Substitutions in a minibinder against a Pseudomonas aeruginosa oxidoreductase

The target was an NAD(P)-dependent oxidoreductase from Pseudomonas aeruginosa.

Target sequence: GLAVVAAPVFGRTDVAEAGKLNIVVGGPEEAIEQVKALLEIMGQKTWFFGKDPRGAMAVKISGNFMIASAIESMGESVALVKRLGVEPGRFMELMSSTLFDAPVYRNYGPQIVEQRFTPARFRLVLGLKDVDLALSAGKRHNVPLPLASLLHDVLLEAIAHGDGESDWTALAKVALSRSGQI

Starting design, a 68-residue minibinder: MTIRELFSRMRRVLEEMGEDFEEVVDEDDVEDFDDDSTVIFRVDPGGRIVVIAIIDSDGRVVVLRRRR

Folding the sequences together gives this model.
Amino acid sequence: GLAVVAAPVFGRTDVAEAGKLNIVVGGPEEAIEQVKALLEIMGQKTWFFGKDPRGAMAVKISGNFMIASAIESMGESVALVKRLGVEPGRFMELMSSTLFDAPVYRNYGPQIVEQRFTPARFRLVLGLKDVDLALSAGKRHNVPLPLASLLHDVLLEAIAHGDGESDWTALAKVALSRSGQI
Amino acid sequence: MTIRELFSRMRRVLEEMGEDFEEVVDEDDVEDFDDDSTVIFRVDPGGRIVVIAIIDSDGRVVVLRRRR
Repeated sequence: GLAVVAAPVFGRTDVAEAGKLNIVVGGPEEAIEQVKALLEIMGQKTWFFGKDPRGAMAVKISGNFMIASAIESMGESVALVKRLGVEPGRFMELMSSTLFDAPVYRNYGPQIVEQRFTPARFRLVLGLKDVDLALSAGKRHNVPLPLASLLHDVLLEAIAHGDGESDWTALAKVALSRSGQI
Repeated sequence: MTIRELFSRMRRVLEEMGEDFEEVVDEDDVEDFDDDSTVIFRVDPGGRIVVIAIIDSDGRVVVLRRRR
């Protein structure tokens, strides 16, 4: 039989073009060594998560769940500060340049503040798929994911309002809608 | 970068190593390569790469297979 190496990635297509992805890899170490030159085309660093390729996929699923969680928390926070008369752009500038100075917040924060949900860089229906993957893995392995359950319903609410083909940052519209601000 | 552009870069590296690959699953409208894409390699017991599959965010698949 053939050995399998799974290599999901973190980073958008612009990061991929620059060869700067973080690559999560799972598979037999000798097989991973054979594909190393190809991995280096895509990414700046390769992170090994065991000989079973499913370990790498679990890391990817969990990371995507964390991204969706960050988007939801940013959306709810923006809705709150707007209601209280705080300029949300200033709020997001503070947060993404200090405590949350990471690509997820720097990239998605402005989109949420500016309500730039189209064209999609990552369609919201795909966000639902990713949260479903996390919930399915949790169910199979008896790992409760209450935050993912919450995200699942918020994603469905966004889809019901016609945002399935919007960027998944359109999750933030739900918080604004629920508070009567749109 | 599209998945096909990534495959093109991979094919150039493989050619430098003396390996020839052909695309055997052709999916029109394959998306950009992004963080919801997955690369799968299949490697034979001798350590040679036999298959490279790239799965896009919609589950569409592009496959390169070593010519024999």

All structures and binding changes described here were computed from predicted interfaces, not measured.

The first trial put methionine in place of Phe33 and valine in place of Phe41. Phe33 had rested against the target's Val9, Ala16, Leu21 and Met42, and Phe41 against its Val5, Val35, Leu38 and Leu39. The variant was expected to bind far more weakly than the starting design. No reliable bound arrangement emerged, perhaps because both hydrophobic patches had lost an aromatic ring.

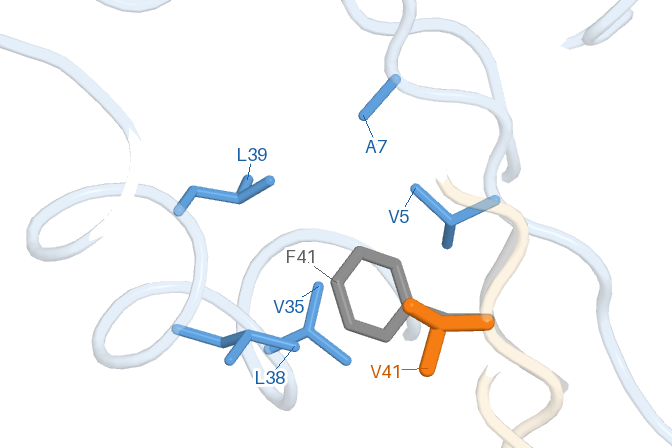
Valine in place of Phe41 near the target's Val5, Val35, Leu38 and Leu39, with the old side chain gray, the new one orange and target residues blue. These views use one predicted model apiece and draw its polar contacts as dashes; a bond that most other predictions lack is treated as absent in the text.

Trial 2 tried aspartate in place of Met1, which had touched the target's Ala16 and Glu17, and phenylalanine in place of Ile40, which had touched its Ala6. Together they hurt predicted binding. Phe40 reached the target's Met57 as well as Ala6, but Asp1 only grazed its Thr13, and the binder's Phe33 lost its hold on the target's Val9. The losses may have outweighed the gains.

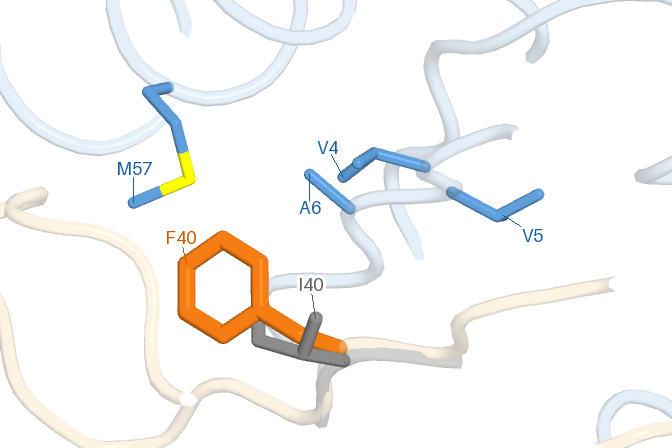
Phenylalanine in place of Ile40, with the target's Ala6 and Met57.

Trial 3 placed glutamate in place of Arg9 and tyrosine in place of Ile49, residues that had lain against the target's Ile41 and Val35 respectively. Modelled with the target, this was seemingly a much weaker binder. It had no dependable placement, so contacts could not show whether the reversed charge or the bulkier ring was responsible.

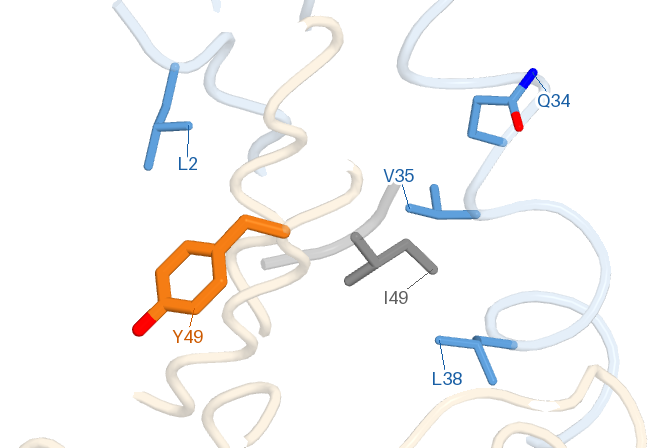
Tyrosine in place of Ile49, laid onto the earlier design's pose near the target's Gln34, Val35 and Leu38.

Trial 4 combined leucine in place of Asp34, which had only brushed the target's Val9, Gly11 and Thr13, with valine in place of Phe41, the ring beside its Val35, Leu38 and Leu39. The variant was predicted to fall far short of the starting design and could not be placed reliably. The substitution shared with trial 1 suggested that valine was too small at position 41, although it was never tested alone.

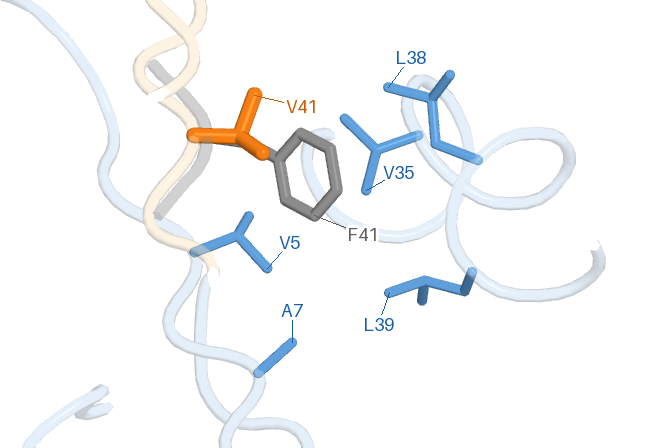
Valine in place of Phe41, with the target's Val5, Ala7, Val35, Leu38 and Leu39.

Trial 5 introduced arginine in place of Met10, a helix residue touching the target's Leu38, Ile41 and Met42, and leucine in place of Ile40, beside its Ala6. Predicted binding suffered badly, and the model found no convincing complex. A charge facing that hydrophobic patch was a plausible cause.

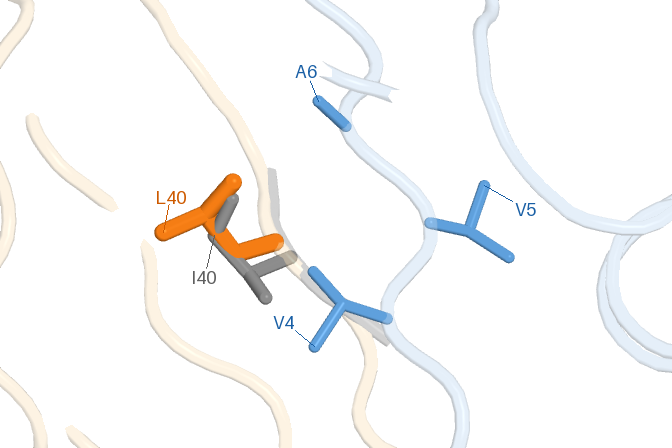
Leucine in place of Ile40, with the target's Val4, Val5 and Ala6.

Trial 6 put tyrosine in place of both Val39 and Val43. These strand residues had made backbone hydrogen bonds with the target's Ala7 and Ala3, while Val39 touched its Met42 and Val43 its Ala31 and Gln34. The modelled variant appeared to bind far more weakly, and its position was uncertain. The large rings may have kept the two strands from pairing.

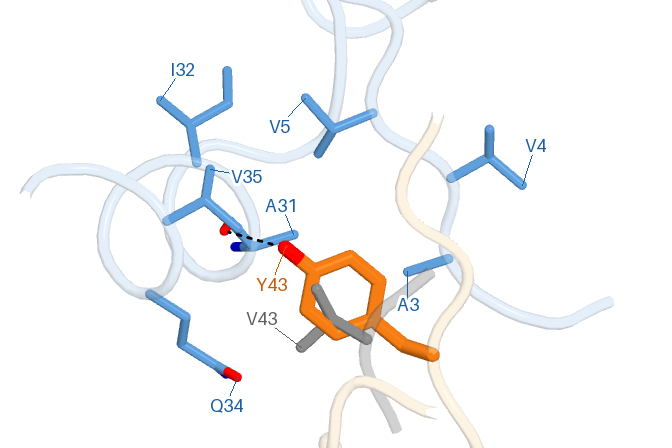
Tyrosine in place of Val43, with the target's Ala3, Ala31, Gln34 and Val35.

Trial 7 tested alanine in place of Phe7 and glutamate in place of Gly59, neither of which had made steady contact with the target. The variant was expected to surpass the starting design in binding. Ala7 stayed out of the interface, while Glu59 formed a salt bridge with the target's Lys129. That charge pair probably helped, though an indirect effect of Ala7 could not be excluded, and the gain came even as the binder's Met1 lost contacts. Both substitutions were carried forward in what became the current lead.

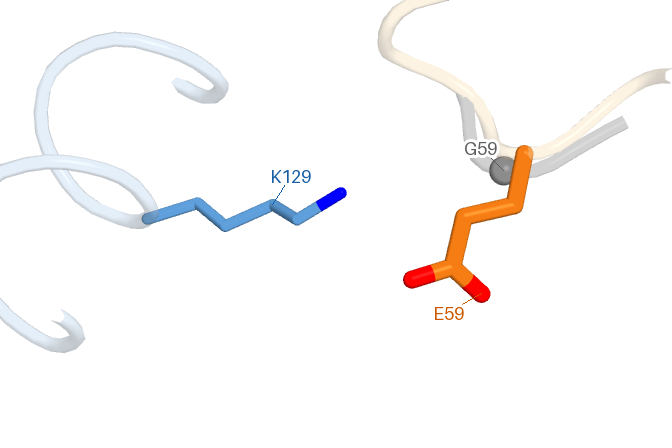
Glutamate in place of Gly59, with the target's Lys129.

Trial 8 used glutamate in place of Asp32, which had touched the target's Thr13, and proline in place of Ser57, which had skimmed its Phe122, Leu126 and Lys129. The pair lowered predicted binding relative to the current lead. Yet Glu32 added a hydrogen bond to the target's Thr13, and Pro57 settled against its Phe122 and Leu126. The contacts did not explain the result, though proline may have strained the loop.

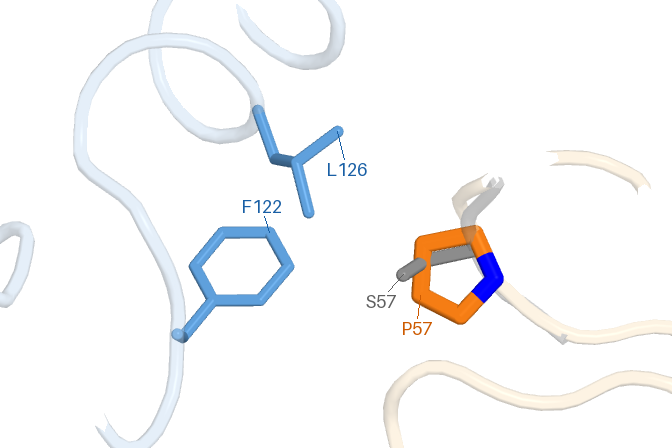
Proline in place of Ser57, with the target's Phe122 and Leu126.

Trial 9 put asparagine in place of Ser37, loosely beside the target's Pro8 and Val9, and glycine in place of Arg42, which had leaned on its Leu2. In the model, this was a far weaker binder than the current lead. Asn37 gained a backbone hydrogen bond with the target's Val9, but Gly42 scarcely reached its Leu2. Glycine's flexibility may also have loosened the binder's pairing strand.

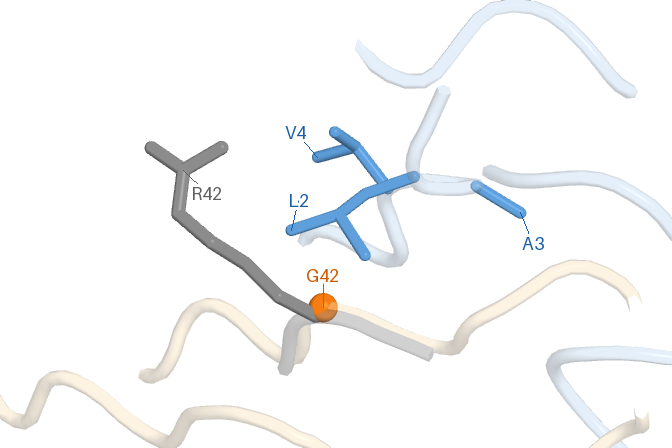
Glycine in place of Arg42, with the target's Leu2, Ala3 and Val4.

Trial 10 tried glutamine in place of Ile49 and glutamate in place of Val50, which had covered the target's Val35 and Leu2 respectively. The variant was expected to trail the current lead by a wide margin. Gln49 still touched the target's Val35 and hydrogen-bonded to its Gln34 backbone, while Glu50 all but lost its Leu2. Polar side chains probably suited these hydrophobic neighbours poorly.

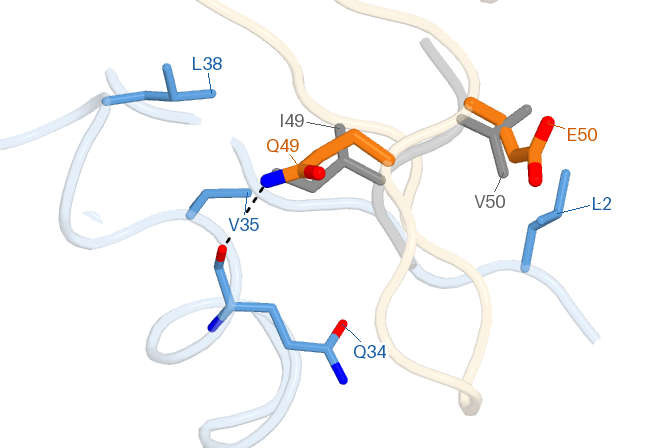
Glutamine in place of Ile49 and glutamate in place of Val50, with the target's Leu2, Gln34 and Val35.

Trial 11 paired valine in place of Met10, which in the current lead touched the target's Leu38 and Met42, with leucine in place of Ile40, beside its Ala6. Predicted binding dropped sharply. Val10 touched the target's Leu38 and Ile41, but neither it nor the binder's Phe33 reached the target's Met42. Leu40 kept the Ala6 contact. Methionine's reach may have mattered, but Leu40 was also present in trial 5 and could have contributed both times.

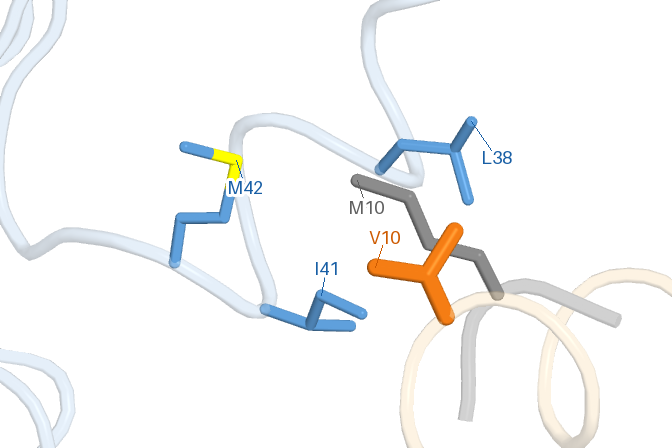
Valine in place of Met10, with the target's Leu38, Ile41 and Met42.

Trial 12 introduced histidine in place of Phe41, which had contacted the target's Val5, Val35, Leu38 and Leu39, and leucine in place of Arg42, next to its Leu2. The modelled variant was seemingly a weaker binder than the current lead. Leu42 added contact with the target's Val4. His41 preserved the backbone pairing but lost the target's Leu38 and Leu39. Like the valine trials, this suggested that position 41 needed a large nonpolar side chain.

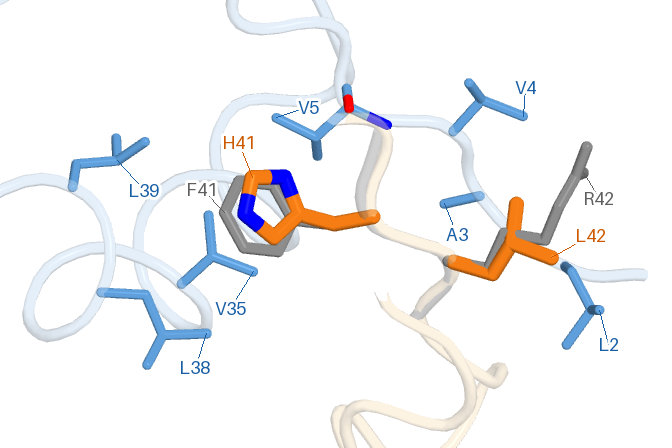
Histidine in place of Phe41 and leucine in place of Arg42, with the target's Leu2, Val4, Val5, Val35, Leu38 and Leu39.

Trial 13 put tyrosine in place of Leu6, which had touched the target's Ile41 and Met42, and phenylalanine in place of Asp35, which had lain against its Phe10 and made backbone hydrogen bonds to its Gly11 and Lys60. The variant was expected to fall short of the current lead in binding. Tyr6 kept only the target's Met42, and Phe35 moved to its Met57, giving up those hydrogen bonds. A purely nonpolar ring may have been a poor match for the original site.

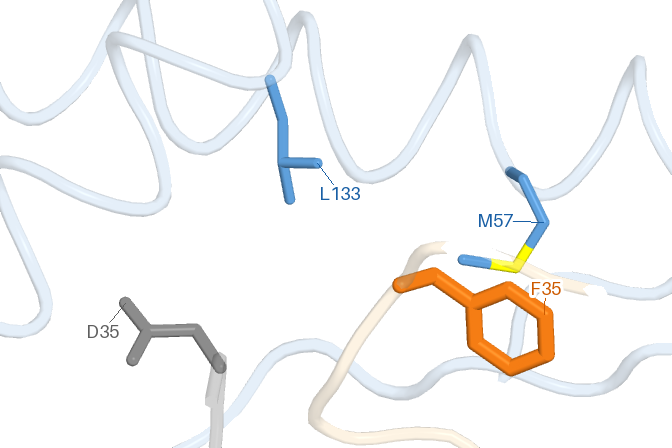
Phenylalanine in place of Asp35, with the old binder laid onto the new pose near the target's Met57 and Leu133.

Trial 14 tested leucine in place of Arg9, beside the target's Ile41, and lysine in place of Met10, against its Leu38 and Met42. These greatly hurt predicted binding relative to the current lead. The binder shifted, Leu9 met the target's Met42, and Lys10 had no lasting contact. The binder's Leu6, Val13 and Leu14 also lost hydrophobic contacts. As with arginine earlier, a charge at position 10 may have unseated the helix.

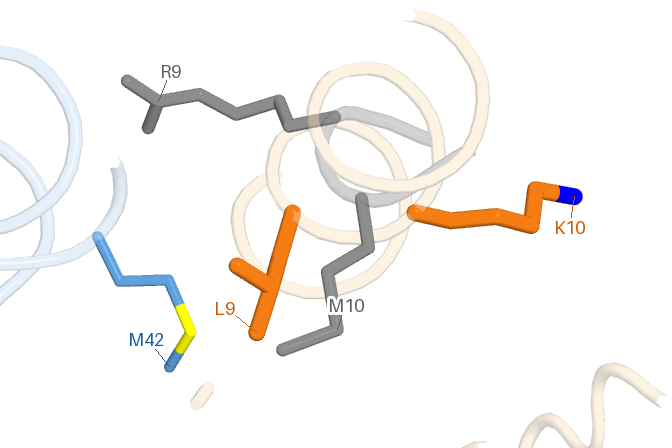
Leucine in place of Arg9 and lysine in place of Met10, with the old binder laid onto the new pose near the target's Met42.

Trial 15 tried histidine in place of Asp35, which had contacted the target's Phe10, Gly11 and Lys60, and alanine in place of Ser57, at the fringe of its Phe122, Leu126 and Lys129. Modelled with the target, the variant was seemingly a stronger binder than the current lead. His35 kept the backbone hydrogen bonds and added side-chain ones to the target's Gly11, Lys60 and Asn64, while the binder's Asp36 gained a salt bridge with the target's Arg12. Ala57 stayed peripheral. Histidine's polar ring, able to make bonds that phenylalanine could not, was the likelier cause, though it was not isolated. Both substitutions were kept.

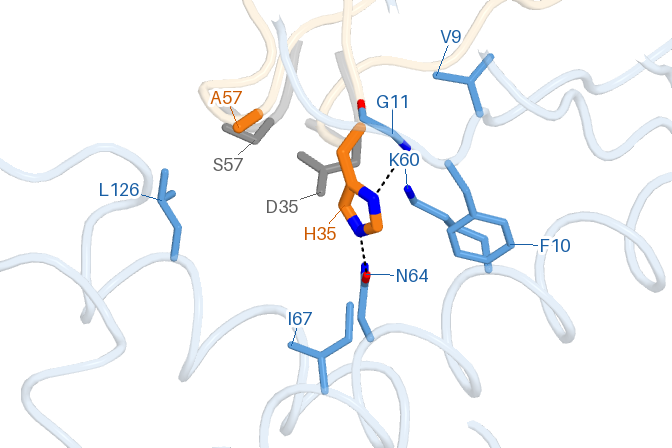
Histidine in place of Asp35 and alanine in place of Ser57, with the target's Phe10, Gly11, Lys60, Asn64 and Leu126.

The best design came from trial 15 and carried Ala7, His35, Ala57 and Glu59. It was predicted to bind far better than the starting design, with a confidently modelled interface.

Final design: MTIRELASRMRRVLEEMGEDFEEVVDEDDVEDFDHDSTVIFRVDPGGRIVVIAIIDADERVVVLRRRR

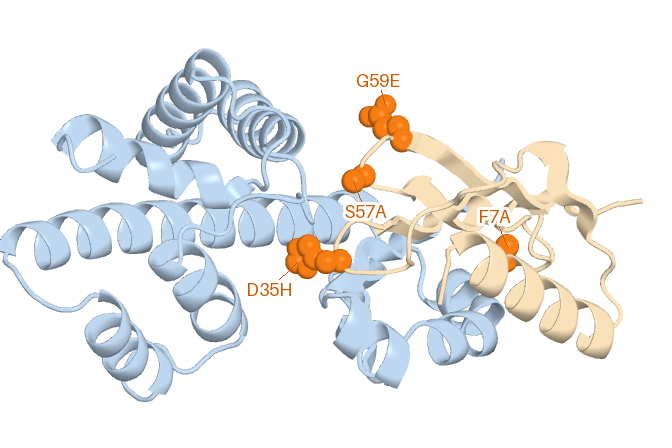
The whole final complex, with the target pale blue, the binder pale orange and the side chains that differ from the start as orange spheres.

The predictions favored a binder strand paired with the target's Ala3, Val5 and Ala7, with compact valines at binder positions 39 and 43 and a large nonpolar ring at 41. Around it they favored hydrophobic cover: the binder's Leu6, Met10, Val13 and Leu14 on the target's Leu38, Ile41 and Met42 patch, Phe33 against its Val9 and Leu21, and Ile49 and Val50 against its Val35 and Leu2. Polar groups suited the other end of the site, with the binder's His35 near the target's Lys60 and Asn64, and Asp36, Asp58 and Glu59 facing its Arg12, Arg123 and Lys129 respectively.

They disfavored charged or shorter side chains at binder position 10, smaller or polar ones at 41, tyrosines at 39 and 43, glycine at 42, phenylalanine at 35, proline at 57 and polar residues at 49 and 50. Because substitutions always came in pairs, these preferences remained inferences, best supported where several trials agreed, as at positions 10 and 41.